The target is a STAS/SEC14 domain-containing protein from Alteromonadaceae, possibly a single domain of it. Its site combines loops and helices, with a largely hydrophobic surface bordered by charged side chains.

Target sequence: MTNRKELYQLDVIGNVLCVRLCGVWSTPVVKTVFKEVQEAVKEIKHAPWAAYIDMRDWIMPTMEALEHFQMIYDWCALNNQTHEATVFKFAMQERIIRQSSSYDSDFHFYTKTPAHAEKWLLQKGFRFTLPTF

Starting minibinder, 71 residues: QYYYLLRRLLRLMRRLENRNKEAAELVAQARRAVAEHANQSPRSFSWAVKNLLEMLEEFEEEAEEEEEEEQ

Predicted structure:
């Protein structure tokens, strides 16, 4: 069994799903994260909610794992996720995620600064504070 | 085979791992990524090497810029 804390952490704060991505993600990790996302948002998915994604410690997925990301994006959109703010450190991280999803600048925000992601989500009407993983 | 890109990546990792603690930690993660992709298809491995090289080159460039600003 892999040590999940070394690869991701999840929390729901207010109506924002907060995820920290770490290390290298294989297909089993992506599938496990997807199941945990579905459980985590059970109490907020009846109304619009957002995601705060911190990928600064994320290195990369495998190519096969990346193919599974669209299923997660589709499920979240069908279940009332409306906005996503992503914090990245390296251009490669942003490029991989942006290329693997439908991008709309009105609903997706990319920044290197956690405070800017927090501000953007609060301005869009979501309630949360930055997680302290 | 992508041996020349891999050689560039390995050389950069050796240079960075001795630079400071942050660089060493990033190199350790990059080595884990190489190991994970070594069991994948040649295409997946090539993709990983290219992306890791780009990431580590960006890290090195930013670290050099910070040192220049402090002088």
């Amino acid at each position: 069994m892999t040590n999940r804390k070394e690869l991701y952490q999840l929390d729901v704060i207010g109506n924002v799903l907060c995820v920290r991505l770490c290390g290298v993600w294989s297909t089993p990790v992506v599938k496990t994260v997807f199941k945990e996302v579905q459980e985590a948002v059970k109490e907020i998915k009846h109304a619009p909610w957002a995601a705060y994604i911190d990928m600064r410690d994320w290195i990369m997925p495998t190519m096969e794992a990346l193919e599974h990301f669209q299923m997660i994006y589709d499920w979240c959109a069908l279940n009332n996720q409306t906005h996503e703010a992503t914090v990245f450190k390296f251009a490669m991280q942003e490029r991989i995620i942006r290329q693997s999803s439908s991008y709309d600048s009105d609903f997706h925000f990319y920044t290197k600064t956690p405070a800017h992601a927090e501000k953007w989500l609060l301005q869009k009407g979501f309630r949360f504070t930055l997680p302290t993983f | 085979q992508y041996y020349y890109l891999l050689r560039r990546l390995l050389r950069l990792m050796r240079r960075l791992e001795n630079r400071n603690k942050e660089a060493a930690e990033l190199v350790a993660q990059a080595r884990r990524a190489v190991a994970e992709h070594a069991n994948q298809s040649p295409r997946s491995f090539s993709w990983a090497v290219k992306n890791l090289l780009e990431m580590l080159e960006e890290f090195e460039e930013e670290a050099e810029e910070e040192e220049e600003e402090e002088q």

All structures and binding effects described here are computed, and none has been measured.

The binder's second and third helices face the site. Each mutant is compared with the parent, the best design so far, and its swaps are discarded unless it becomes the new parent.

How would p.His37Asp with p.Trp47Val change the binder's engagement with the target?

Prediction: It greatly weakens engagement. In the third helix, Trp47 spans the target's Met60, Pro61, Met63, Leu66 and Ile96, whereas valine reaches only Met63. In the second, Asp37 gives up histidine's contact with target Met60 but hydrogen-bonds to the Met63 backbone. Losing the large ring's hydrophobic cover is the likelier cause, though neither swap is tested alone.

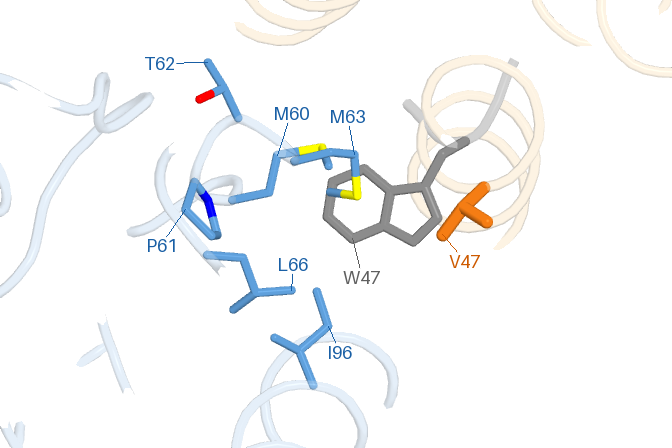
The p.Trp47Val swap near target Met60, Pro61, Met63, Leu66 and Ile96, with the old side chain gray, the new one orange and target residues blue. Dashes in these pictures mark polar contacts in a single prediction; only those that persist from model to model count as bonds in the text.

Briefly: p.Leu26Tyr with p.Gln40Arg, and binding?

Prediction: The pair impairs it severely. Both swaps lie in the second helix. Leu26 rests against target Phe90, while tyrosine also reaches Ile59 and Met92 and hydrogen-bonds to the Ile59 backbone. Arg40, replacing an unengaged glutamine, pairs with target Glu6. These contacts belong to a different pose, so the bulkier residues may disrupt the original fit.

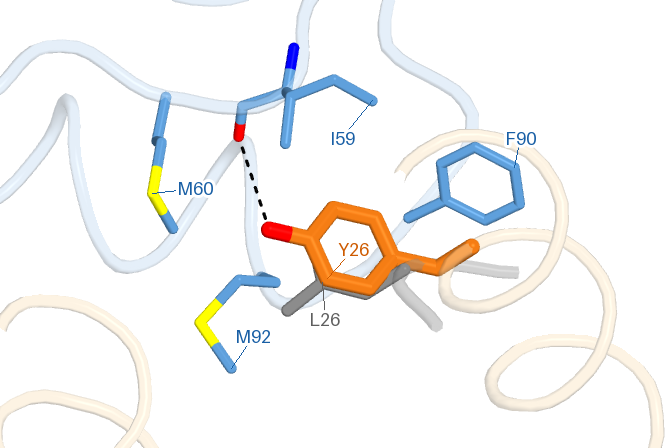
The p.Leu26Tyr swap near target Ile59, Met60, Phe90 and Met92, with the old binder laid onto the new pose.

Could p.Met55Phe with p.Phe59Leu weaken the interaction with the target?

Prediction: Yes, it likely weakens it considerably. Both third-helix positions keep their target partners: Ile59, Phe90 and Met92 for position 55, and Phe90 for position 59. Elsewhere, binder Leu26 and Glu36 lose contact, and Glu62 loses its salt bridge to target Lys112. A rigid ring may fit less well than flexible methionine.

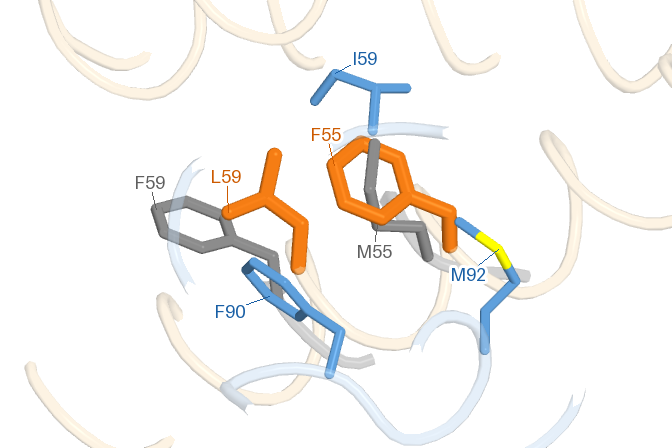
The p.Met55Phe and p.Phe59Leu swaps beside target Ile59, Phe90 and Met92.

How do p.Gln40Glu and p.Ser44Ala alter the way the binder recognises the target?

Prediction: Recognition improves, and this mutant becomes the parent. Where Gln40 had no lasting partner, glutamate lies against target Thr62 and Met63 and hydrogen-bonds to the backbone of Met63 and Glu64. Those bonds may outweigh repulsion from the Glu64 side chain. Ala44 keeps serine's contact with target Met63 and generally suits a helix better, so either swap could contribute.

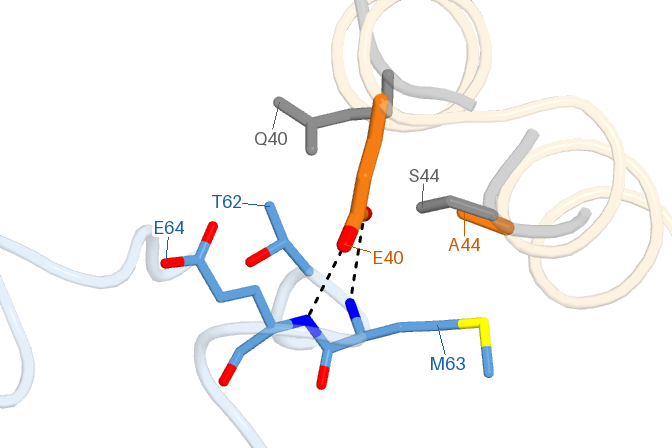
The p.Gln40Glu and p.Ser44Ala swaps beside target Thr62, Met63 and Glu64.

Is the mutant with p.Glu36Asp and p.Ala44Val predicted to strengthen or weaken binding?

Prediction: It should weaken it markedly. The shorter Asp36 only grazes target Val24, which glutamate reaches well. Val44 still meets target Met63, but binder Ala33 and His37 lose contacts along the target's Met60–Thr62 loop. Reduced reach or crowding by the branched valine could be responsible.

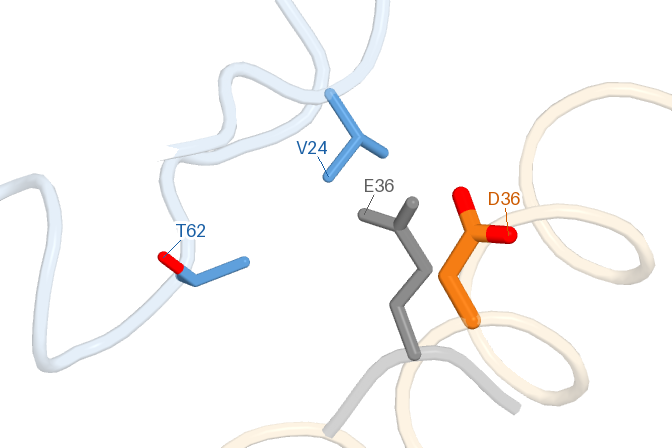
The p.Glu36Asp swap near target Val24 and Thr62.

How would p.Met55Ile with p.Phe59Leu change engagement?

Prediction: Engagement falls sharply. Ile55 keeps methionine's target partners, but Leu59 almost loses target Phe90, and binder His37 and Glu40 each lose a hydrogen bond to the target backbone. As with phenylalanine, hydrophobicity at position 55 seems insufficient without the right shape, although the accompanying p.Phe59Leu clouds both results.

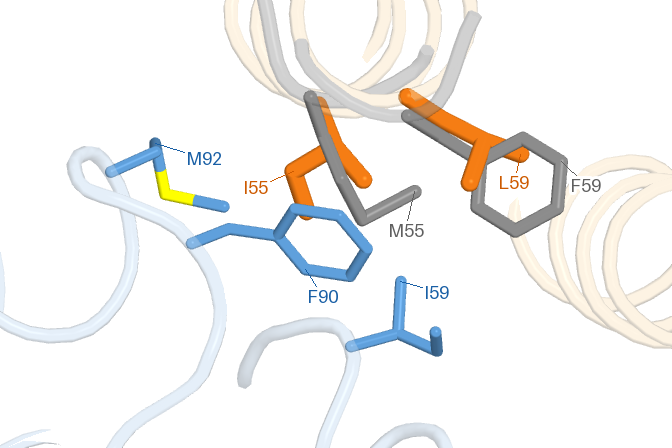
The p.Met55Ile and p.Phe59Leu swaps beside target Ile59, Phe90 and Met92.

Briefly: p.Glu54Gly with p.Phe59Leu, and binding?

Prediction: Binding is badly impaired. Glycine removes the salt bridge between binder Glu54 and target Arg95, while Leu59 stays against target Phe90. The lost charge pair is a plausible cause, and glycine may also loosen the third helix.

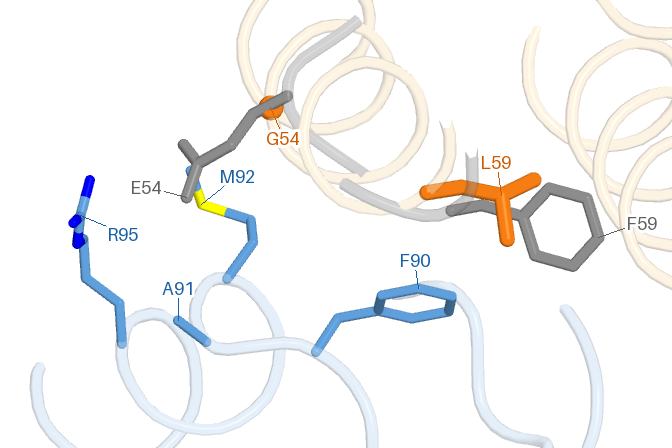
The p.Glu54Gly and p.Phe59Leu swaps near target Phe90, Ala91, Met92 and Arg95.

Could p.Arg43Lys with p.Ala48Val weaken the interaction?

Prediction: Yes, probably by a wide margin. In the third helix, position 43 still touches target Met63 and position 48 still touches Met60. However, binder Ala33 and His37 lose Met60 as Asn51 gains it. Valine's extra bulk may shift how that methionine sits between the helices.

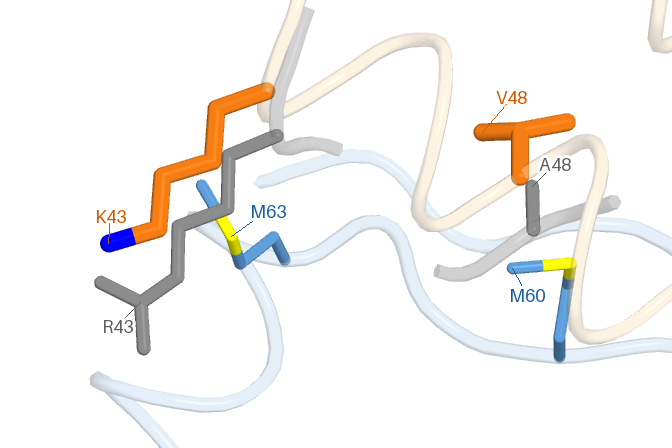
The p.Arg43Lys and p.Ala48Val swaps beside target Met60 and Met63.

How do p.Ala33Gly and p.Glu58Tyr alter recognition?

Prediction: Recognition becomes much worse. Gly33 lacks the methyl group that meets target Met60. Tyr58 remains against target Phe90, but trades glutamate's salt bridge with Lys112 for a hydrogen bond and loses the bond to the Ala91 backbone. Either swap could be costly.

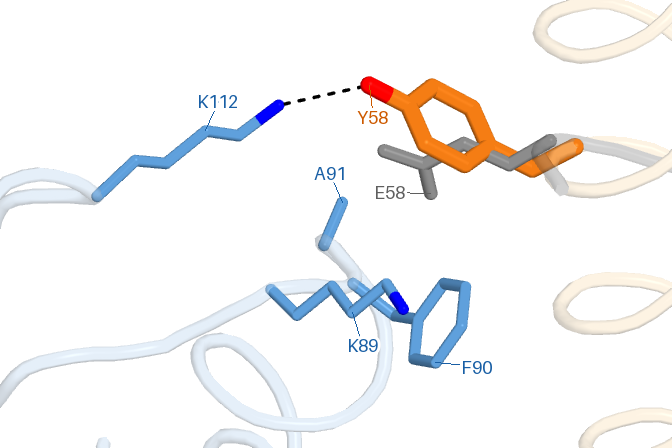
The p.Glu58Tyr swap among target Lys89, Phe90, Ala91 and Lys112.

Is the mutant with p.Glu40Phe and p.Glu54Thr predicted to bind more strongly or more weakly?

Prediction: Far more weakly. Phe40 touches target Thr62, but its ring cannot replace glutamate's hydrogen bonds to the backbone. Thr54, short and uncharged, forfeits the salt bridge to target Arg95, and binder Glu58 loses its bridge to Lys112. Together these polar losses probably explain the drop.

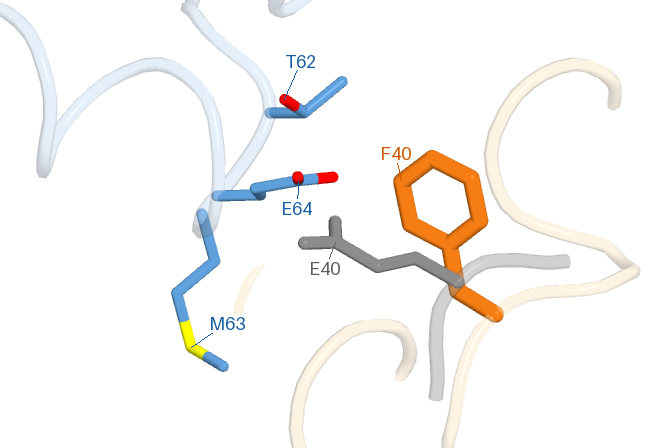
The p.Glu40Phe swap beside target Thr62, Met63 and Glu64.

How would p.Glu22Arg with p.Glu54Asp change engagement?

Prediction: Engagement is about the same, so the parent stays. Asp54 preserves the salt bridge to target Arg95. In the second helix, Arg22 replaces a salt bridge to target Lys89 with a meeting of like charges. This suggests that the Lys89 pairing matters little and that either acid serves at position 54.

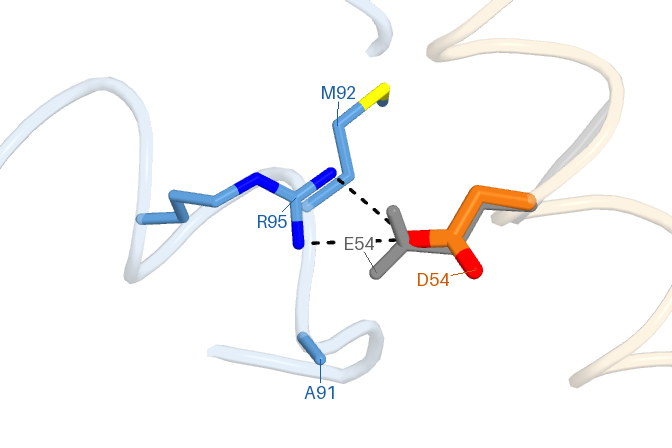
The p.Glu54Asp swap near target Ala91, Met92 and Arg95.

Briefly: p.Glu36Ser with p.Leu52Pro, and binding?

Prediction: The pair impairs it greatly, and the mutant cannot be placed reliably on the target. In the parent, Glu36 contacts target Val24 and Leu52 contacts Met60. Proline probably distorts the third helix, but the new contacts are too uncertain to confirm this.

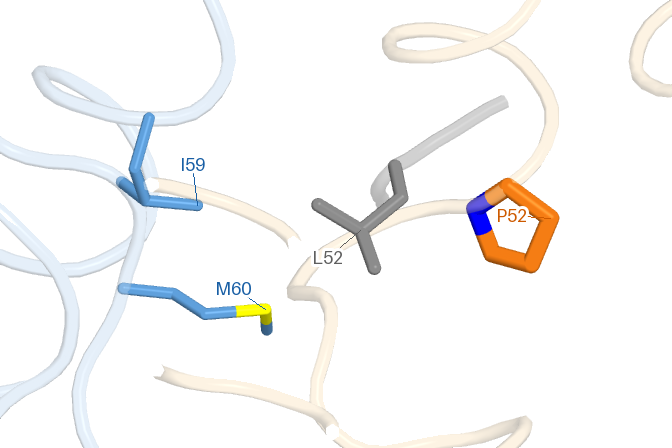
The p.Leu52Pro swap near target Ile59 and Met60, with the mutant laid onto the parent's pose.

Could p.Ala44Ile with p.Glu54Leu weaken the interaction?

Prediction: Yes, a large loss is likely. Leu54 only brushes target Arg95 and offers no opposite charge. Ile44 keeps contact with target Met63, while binder Glu40 loses its hold on that residue. Both swaps echo earlier setbacks, with a branched residue at 44 and no acid at 54.

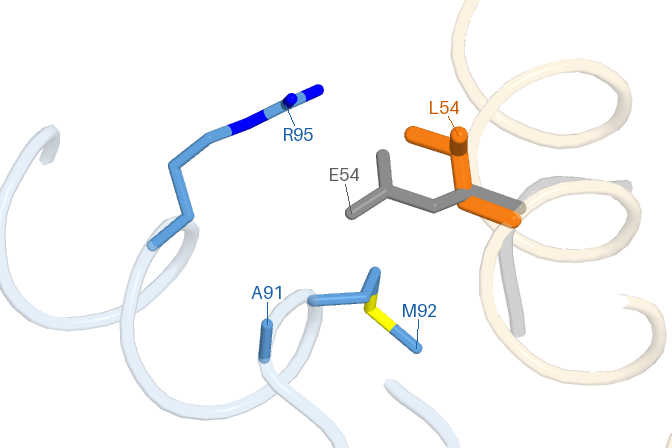
The p.Glu54Leu swap near target Ala91, Met92 and Arg95.

How do p.Arg32Tyr and p.Phe59Leu alter recognition?

Prediction: Recognition is essentially unchanged, and neither swap is kept. In the second helix, Tyr32 reaches target Val24 where arginine had no regular contact, and Leu59 still meets target Phe90. Unless the effects cancel, p.Phe59Leu is tolerated, which points to its companion swaps at 54 and 55 in the earlier losses.

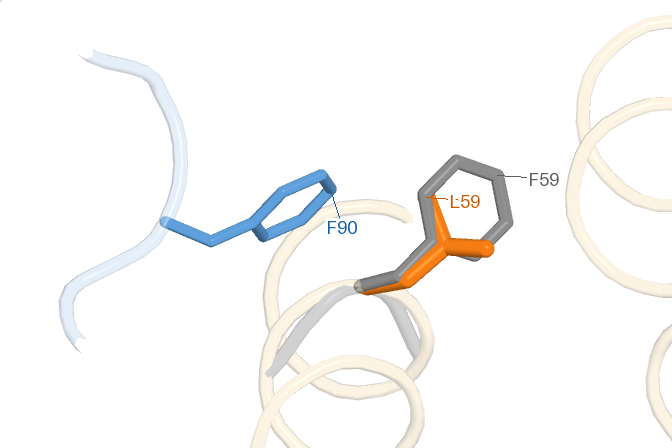
The p.Phe59Leu swap beside target Phe90.

Is the mutant with p.Glu36Met and p.His37Asn predicted to strengthen or weaken binding?

Prediction: It should strengthen it, and it becomes the parent. Met36 extends glutamate's contact with target Val24 to Ser26 and Thr62, as suits a long, nonpolar chain. Asn37 releases target Met60 and hydrogen-bonds to the backbone of Met63 instead of Pro61. Binder Glu40 also gains a hydrogen bond to target Thr62. The swaps' shares of the gain cannot be separated.

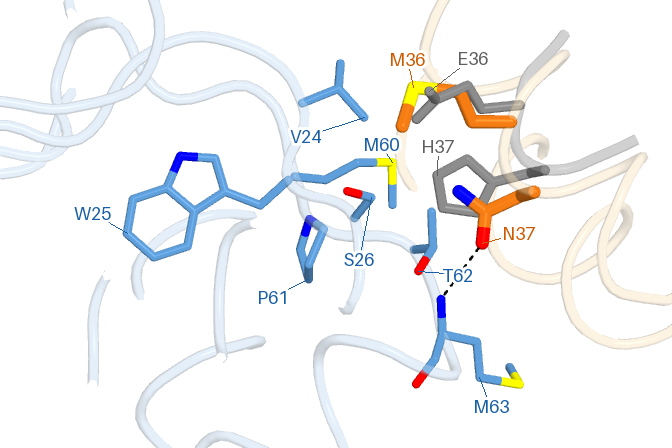
The p.His37Asn and p.Glu36Met swaps near target Val24, Ser26, Met60, Pro61, Thr62 and Met63.

How would p.Leu26Ile with p.Phe59Leu change engagement?

Prediction: It leaves engagement much as it is, so the parent stands. Ile26 only skims target Ile59 and Phe90, loosening leucine's contact with that ring, while Leu59 maintains its own. Both positions appear to accept a modest hydrophobic substitution.

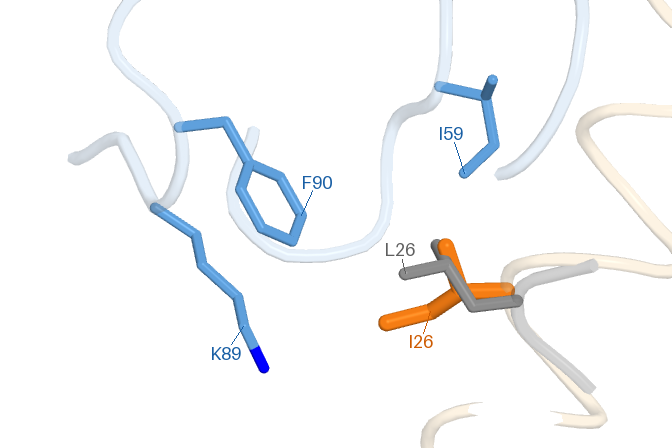
The p.Leu26Ile swap near target Ile59, Lys89 and Phe90.

Briefly: p.Ala30Ser with p.Ala63Val, and binding?

Prediction: There is no appreciable effect, and the parent is retained. Neither position 30 in the second helix nor 63 in the third holds a consistent contact, before or after. Binder Glu62 loses its salt bridge to target Lys112, apparently at little cost.

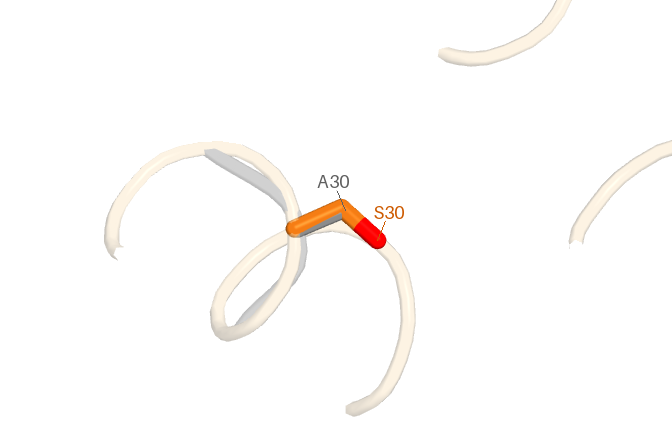
The p.Ala30Ser swap, with no target residue close enough to be drawn.

The best design carries p.Glu36Met, p.His37Asn, p.Gln40Glu and p.Ser44Ala. Its interface is confidently modelled, and it is predicted to bind far better than the starting design.

Final sequence: QYYYLLRRLLRLMRRLENRNKEAAELVAQARRAVAMNANESPRAFSWAVKNLLEMLEEFEEEAEEEEEEEQ

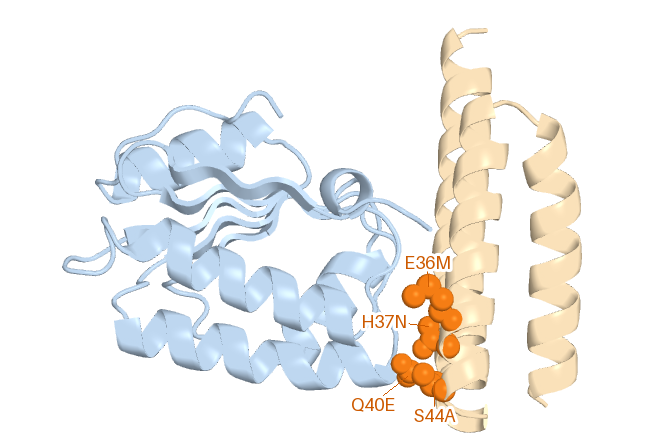
The final complex, with the target pale blue, the binder pale orange and side chains that differ from the start as orange spheres.

Because swaps come in pairs, the preferences at individual positions remain inferences. The predictions favor a hydrophobic centre on the binder: a large aromatic Trp47 over the target's Met60–Leu66 stretch and Ile96, Leu52 against Met60, and flexible Met55 against Ile59, Phe90 and Met92. Small alanines suit binder positions 33, 44 and 48.

Around that centre, they favor a long, nonpolar Met36 by target Val24, with Asn37 and Glu40 hydrogen-bonding to the target backbone at Met63 and Glu64. They also favor an acid at 54 facing target Arg95 and glutamate at 58 facing Lys112. The salt bridges from binder Glu22 and Glu62 seem less important.

They disfavor glycine or proline in the contacting helices, branched residues at 44 and 48, a ring or branch at 55, and a small residue at 47. Added bulk at 26 and 40 is also suspect, since it can bring new contacts while changing the pose.